Fitting a minibinder to a bacterial HxlR-type domain

The chemical problem at this site is to cover a largely hydrophobic stretch of helices that is bordered by lysine, arginine and other polar residues. Burying nonpolar surface is favorable, but stripping water from a polar group is costly unless it finds a new partner. The target is a bacterial HTH hxlR-type domain-containing protein, and the binder has 64 residues and three helices. Nothing here was tested at the bench: structures and binding effects alike are computed.

Target sequence: MVTANRAQGGTDLELGHINVTTSEPTAAPEVSMAAVNQRSSCEAVNSVLTRIGDKWSVLIVMMLANGPQRFNELKRRIGSISQRMLTLTLRGLERDGLVKRTVFPTIPPRVDYELTDLGQSLRQPIEALGHWAFDNYACIAKARDSFDKAAKKQGVRKP

Starting binder: MSEKEFDSAIDSLLLAYITPIIYYYPPGGGISEEEKEEFLKRVFELFDEGKIDEMWELVKEFIQ

Computed backbone of the complex, before any changes:
Amino acid sequence: MVTANRAQGGTDLELGHINVTTSEPTAAPEVSMAAVNQRSSCEAVNSVLTRIGDKWSVLIVMMLANGPQRFNELKRRIGSISQRMLTLTLRGLERDGLVKRTVFPTIPPRVDYELTDLGQSLRQPIEALGHWAFDNYACIAKARDSFDKAAKKQGVRKP
Amino acid sequence: MSEKEFDSAIDSLLLAYITPIIYYYPPGGGISEEEKEEFLKRVFELFDEGKIDEMWELVKEFIQ
């Protein structure tokens, strides 16, 4: 399927602005740079996966999707989250460049939290994974039940 | 990550997915902002307490 919104005059590479090969011309030293790049990519993916595995992080990203909120607004809307946990989660998101904290010079100072452009771009992957979970939840629940029943037969409590 | 801590990743992702839908497209329509906040507050309480089965039963009742 060919889309008409690609290639302006055919000078922009065979697939629009993306180099299909993406790799640089290769010399012997470039083999070691490829290995370094592969390791860095694994570390970057693991950092994101660790963030997604955090209990509250993905929810907070989605709660900020529609604009800035103050700390107490977020805490109120997520009601059960402790102040400590919300603080730690927001600091982690800020450290990863997903959230920015803006201090306005009012009296008292106003502090807003909002998604960065990078944080906004994370919404799509989160929604895709959530959609997958939604579509497959019956299957997942059935698997959990089978696993838990097998663990009961062996005298082991559900983990 | 240990096998035990991964128990909630799917539930966290699913919860993050449905929460905006409930805020913007609640089942049954005509639900006030206060009612949506109270429902989600209870959902988040069960989630925080690790009562995942009870949480999803509550969500299923709400969307039915």

The starting design serves as the current lead until a mutant improves on it, and each mutant is made from and compared with the current lead.

The first mutant, D11I with E45T, is predicted to diminish binding. The binder's Asp11, in helix 1, forms a salt bridge with target Arg144, while Glu45 in helix 2 rests against target Ser80. The mutant cannot be placed reliably. Isoleucine cannot pair with a charge, so the missing bridge is a plausible cause, though E45T may contribute.

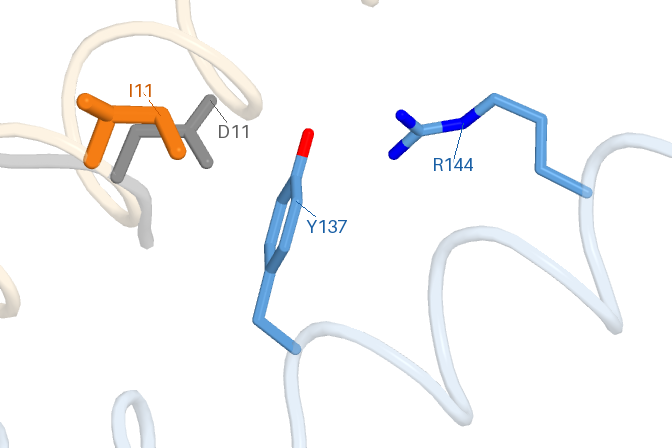
D11I near target Tyr137 and Arg144, with the old side chain gray, the new one orange and target residues blue. Each close-up shows one of several predicted models, with close polar atoms joined by dashes; only those that persist from model to model count as bonds in the text.

Pairing L13H with E45D is also expected to diminish binding, and leaves the binder's position uncertain. Its Leu13 normally lies against target Ile52 and Leu129, where a polar histidine probably fits poorly. Shortening Glu45 could also cost the contact with target Ser80.

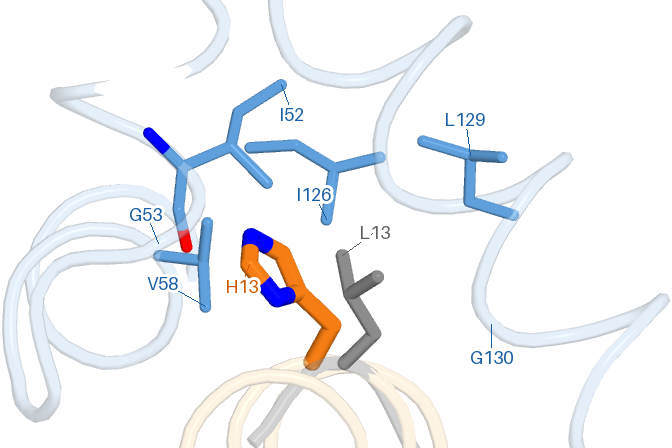
L13H laid onto the earlier design's pose, near target Ile52, Val58 and Leu129.

With A16N and D48E, predicted binding diminishes and no dependable complex emerges. The binder's Ala16 faces target Val58, a nonpolar neighbor for a larger, polar asparagine. Asp48, in helix 2, forms a salt bridge with target Lys55; glutamate keeps the charge but may misplace it.

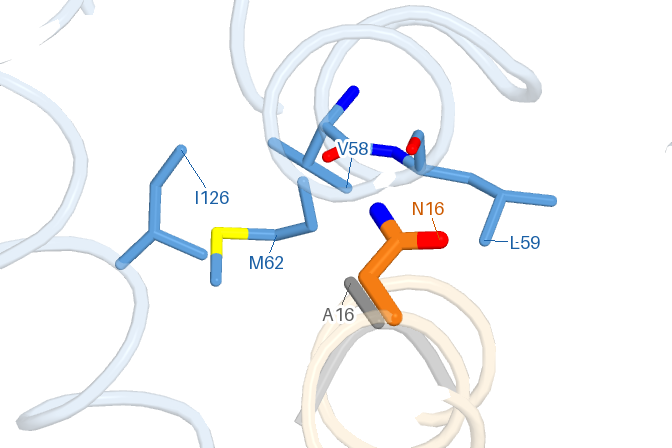
A16N laid onto the earlier design's pose, near target Val58, Leu59 and Met62.

P20Y and E37R together are predicted to boost binding greatly. In helix 1, Pro20 only grazes target Met62, whereas Tyr20 lies against the target's Met62 and Glu127 and hydrogen-bonds to its Arg123. In helix 2, Arg37 contacts target Arg76, replacing a salt bridge with two nearby positive charges. The binder shifts, and its Ile18 reaches target Phe134. Tyrosine seems the likelier benefactor, adding surface and removing a helix-straining proline, but neither substitution is tested alone. Both are carried forward in the current lead.

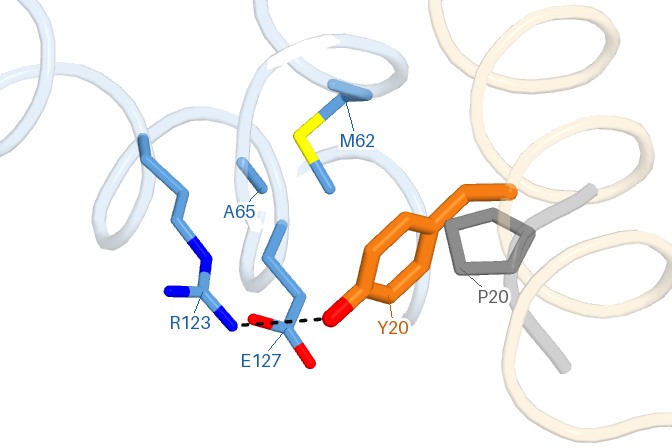
P20Y with target Met62, Ala65, Arg123 and Glu127.

A16G with Y23W leaves predicted binding essentially unchanged. Gly16 loses alanine's close contact with target Val58 and Leu59. Further along helix 1, Trp23 does what tyrosine did, touching target Met63 and Arg77 and hydrogen-bonding to the latter's backbone. The larger ring finds no new partner, and neither substitution is kept.

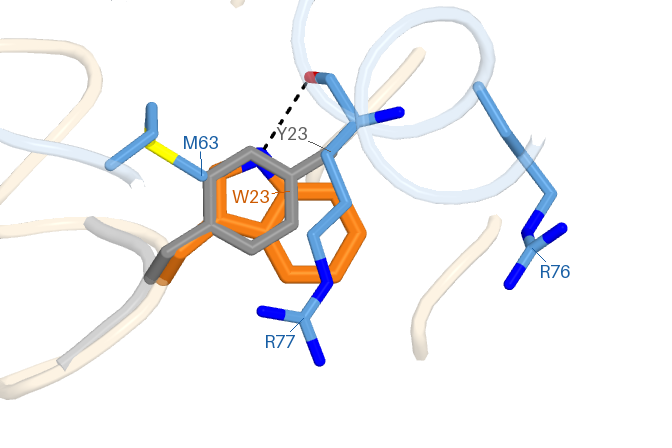
Y23W beside target Met63, Arg76 and Arg77.

A mutant carrying D7Q and L14I is predicted to diminish binding sharply, with no trustworthy placement. The binder's Asp7, in a loop, has no stable contact to lose, but Leu14 nestles among target Ala133, Phe134 and Tyr137. Isoleucine branches closer to the backbone and may fit that space badly.

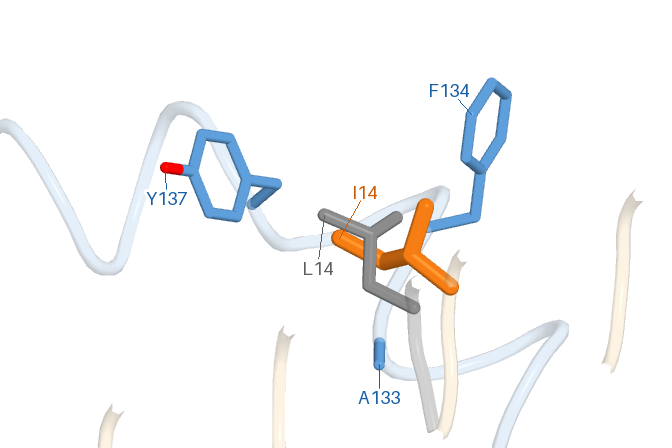
L14I among target Ala133, Phe134 and Tyr137.

For E3L with L13I, the prediction is little change in binding. Glu3, in the binder's opening loop, only brushes target Lys55, and leucine there finds no lasting partner. Ile13 keeps leucine's contact with target Leu129 and adds target Ile52. Position 13 apparently accepts either aliphatic shape. The current lead stands.

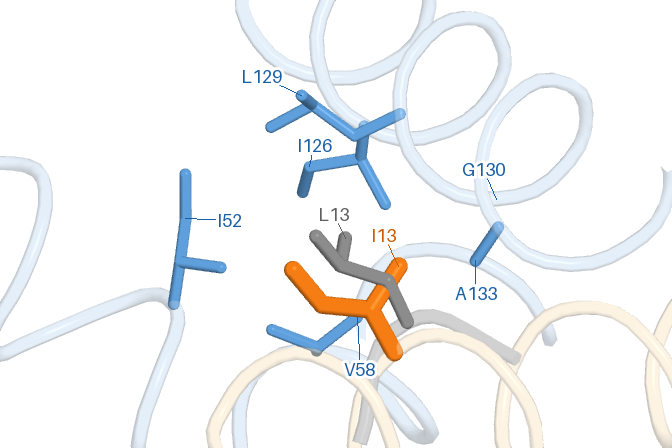
L13I near target Ile52, Val58 and Leu129.

L14I returns alongside Y24A, and is again predicted to diminish binding severely, leaving the complex unresolved. Alanine removes Tyr24's contacts with target Met63 and Asn66 and its hydrogen bonds to the target's Gln69, Arg77 and Met63 backbone. That could be costly itself, but two large losses sharing L14I suggest that the spot beside target Phe134 is particular about shape.

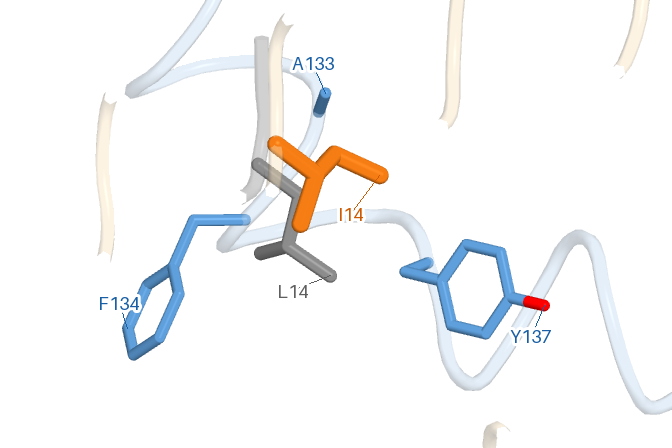
L14I with target Ala133, Phe134 and Tyr137.

Two methionines, S12M and A16M, are expected to diminish binding markedly. Met12 still touches target Lys55 but lacks serine's hydrogen bond to its backbone. Met16 keeps target Val58 and trades Leu59 for Ile126. Elsewhere, hydrogen bonds to target Arg144 and Arg77 vanish while others form. A long side chain at position 16 may be disturbing the seating of helix 1.

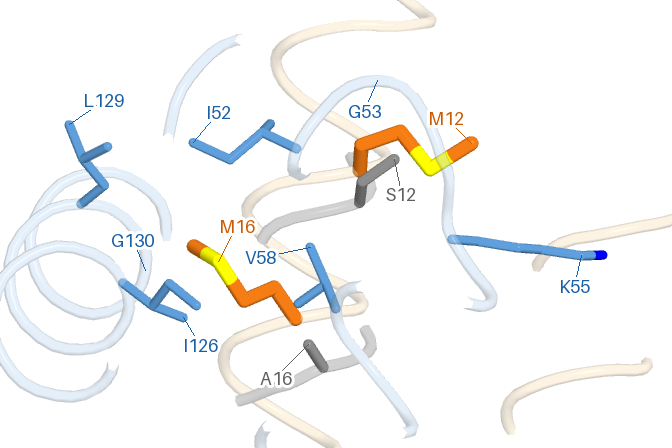
S12M and A16M near target Gly53, Lys55, Val58 and Ile126.

The combination of D7S and S12L is predicted to boost binding. Binder position 7 has no lasting contact before or after. Leu12 gives up the hydrogen bond to the backbone of target Lys55 but lies against both that residue and target Gly53. Nearby, Leu13 gains target Ile52 and Leu15 gains target Leu59, although a few other contacts lapse. Better nonpolar packing is the likely explanation, which also makes the lost serine a weaker suspect in the methionine mutant. This design becomes the current lead.

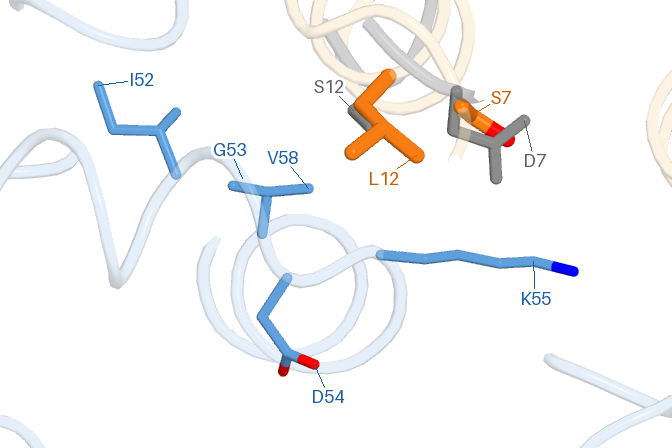
D7S and S12L, with target Ile52, Gly53 and Lys55.

Modelled binding diminishes with A9L and W56N. Leu9 reaches target Ile52, where alanine had no stable contact. In helix 3, however, Trp56 covers target Phe134, Tyr137 and Ala138 and hydrogen-bonds to the Phe134 backbone, while asparagine retains only Tyr137. Losing the ring plausibly outweighs the new contact.

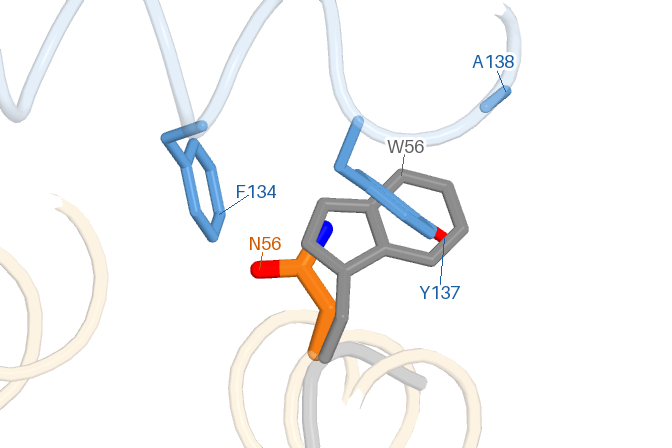
W56N beside target Phe134, Tyr137 and Ala138.

A9L with L15F is likewise predicted to diminish binding. Here Leu9 merely skims target Ile52 and Gly53. Phe15 touches the same target residues as leucine, Lys55 and Leu59, while the binder's Leu13 loses target Ile52. The ring may be too bulky, but A9L, common to both weakened mutants, could be responsible.

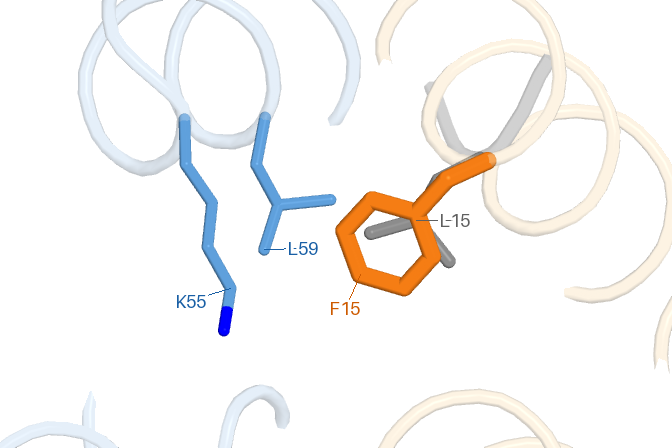
L15F against target Lys55 and Leu59.

Removing two hydroxyls through Y17F and Y20F diminishes computed binding. Phe17 still meets target Glu127, Gly130, His131 and Phe134, and Phe20 still meets target Met62, Ala65 and Glu127. Only the binder's Ile18 loses a contact, with target Phe134, so the contacts explain little. Tyrosine may simply suit this partly polar surface better.

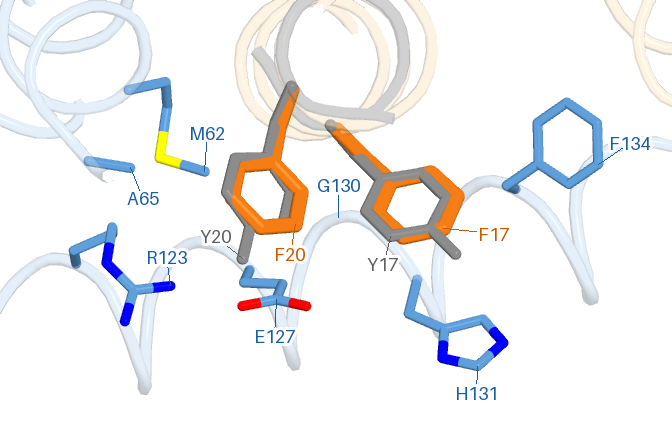
Y17F and Y20F near target Met62, Glu127, His131 and Phe134.

I10F plus I52W is predicted to diminish binding. Ile10 makes only glancing contacts, whereas Phe10 presses against target Trp132, Ala133, Tyr137, Ile140 and Arg144. Yet in the binder's helix 3, Trp52 hardly reaches target Tyr137, which isoleucine contacted well, and Trp56 loses its hydrogen bond. Surface gained on one helix may come at the expense of another.

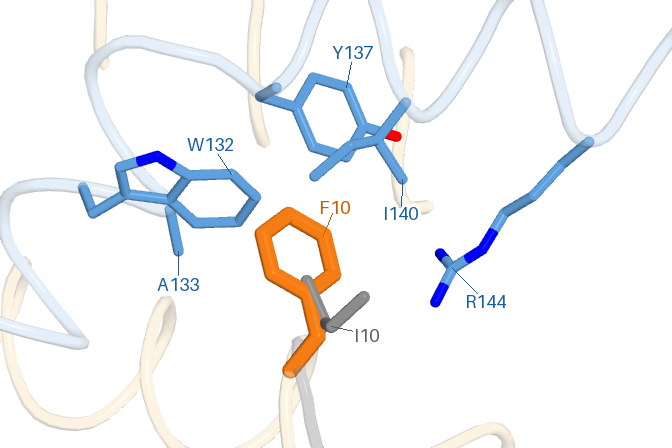
I10F among target Trp132, Ala133, Tyr137, Ile140 and Arg144.

A16R with K60L brings a steep predicted fall in binding, and the model cannot settle on a complex. Lys60, in helix 3, has only a faint contact with target Phe134. Arginine at position 16 forces a long, charged group toward target Val58, and is the likelier cause given the asparagine and methionine mutants.

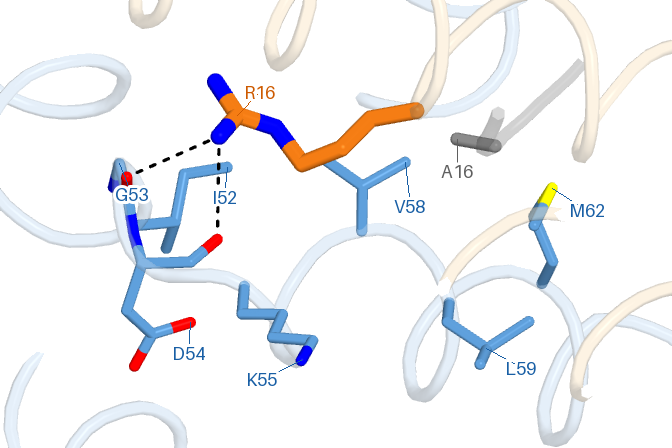
A16R near target Lys55, Val58, Leu59 and Met62.

I10R and F44D are expected to diminish binding drastically, again without a credible placement. Phe44, in helix 2, covers target Leu59 and Ile78, and aspartate would put a charge on that hydrophobic patch. Arg10 could also repel target Arg144, which isoleucine lightly touches.

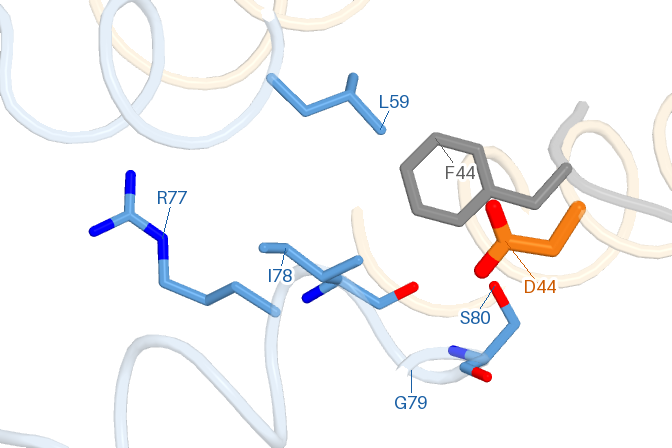
F44D laid onto the earlier design's pose, near target Leu59, Ile78 and Ser80.

Predicted binding holds about steady with A16G and W56H. Gly16 loosens the contact with target Val58. His56 loses target Ala138 but, unlike asparagine, preserves the contacts with target Phe134 and Tyr137 and the backbone hydrogen bond. A smaller ring with a donor apparently suffices. The current lead is retained.

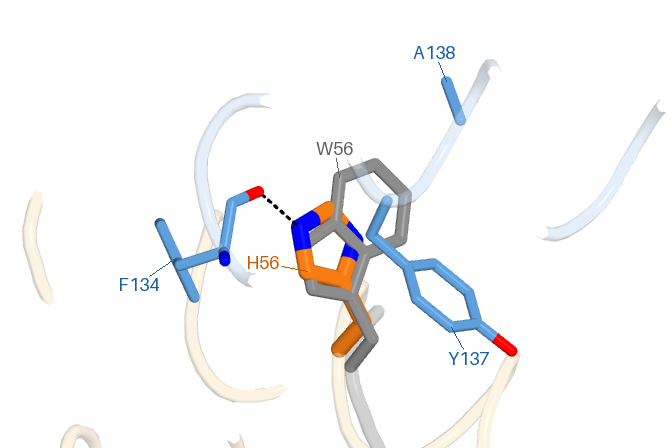
W56H beside target Phe134, Tyr137 and Ala138.

I18S with Y24H is predicted to diminish binding. Ser18 no longer reaches target Phe134. His24 hydrogen-bonds to target Asn66 but gives up tyrosine's packing there and on Met63, along with its bonds to the target's Gln69 and Met63 backbone. Either loss could matter, and new contacts around target Met62 do not appear to compensate.

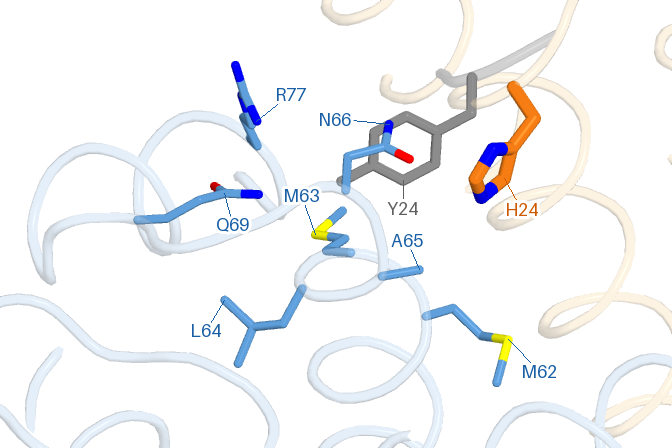
Y24H near target Met63, Asn66 and Gln69.

The best design overall carries D7S, S12L, P20Y and E37R. It has a confidently modelled interface and is predicted to bind far better than the starting design.

Final binder: MSEKEFSSAIDLLLLAYITYIIYYYPPGGGISEEEKREFLKRVFELFDEGKIDEMWELVKEFIQ

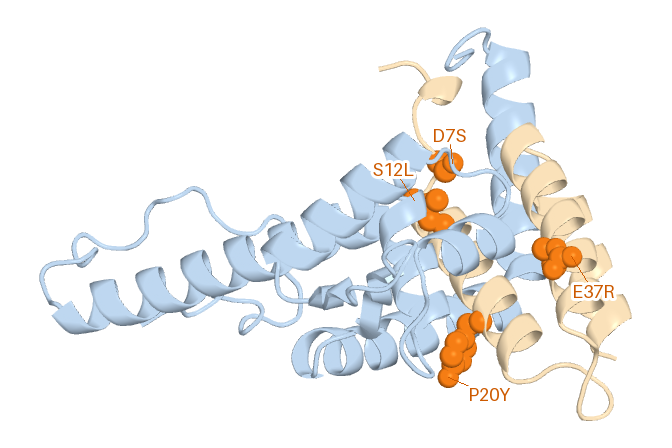
The final complex, with the target pale blue, the binder pale orange and side chains that differ from the start as orange spheres.

Although paired substitutions leave individual roles uncertain, the predictions favor a binder whose first helix carries a closely fitted nonpolar face. That means leucine at 12 and 15 around target Lys55, leucine or isoleucine at 13 near target Leu129, and leucine at 14 and isoleucine at 18 against target Phe134. Position 16, facing target Val58, does best as alanine or glycine. Tyrosines at 17, 20 and 24 suit the mixed surface around target Glu127, Met62 and Gln69, and position 23 accepts tyrosine or tryptophan.

Around that core, the predictions favor keeping Phe44 over target Leu59 and Ile78, the binder's Ile52 against target Tyr137, and a hydrogen-bonding ring at 56 beside target Phe134. Asp11 and Asp48 supply charge partners for target Arg144 and Lys55. The changes to avoid are larger side chains at 16, isoleucine at 14, polar groups on the hydrophobic patches, and extra bulk at 9, 10, 15 or 52.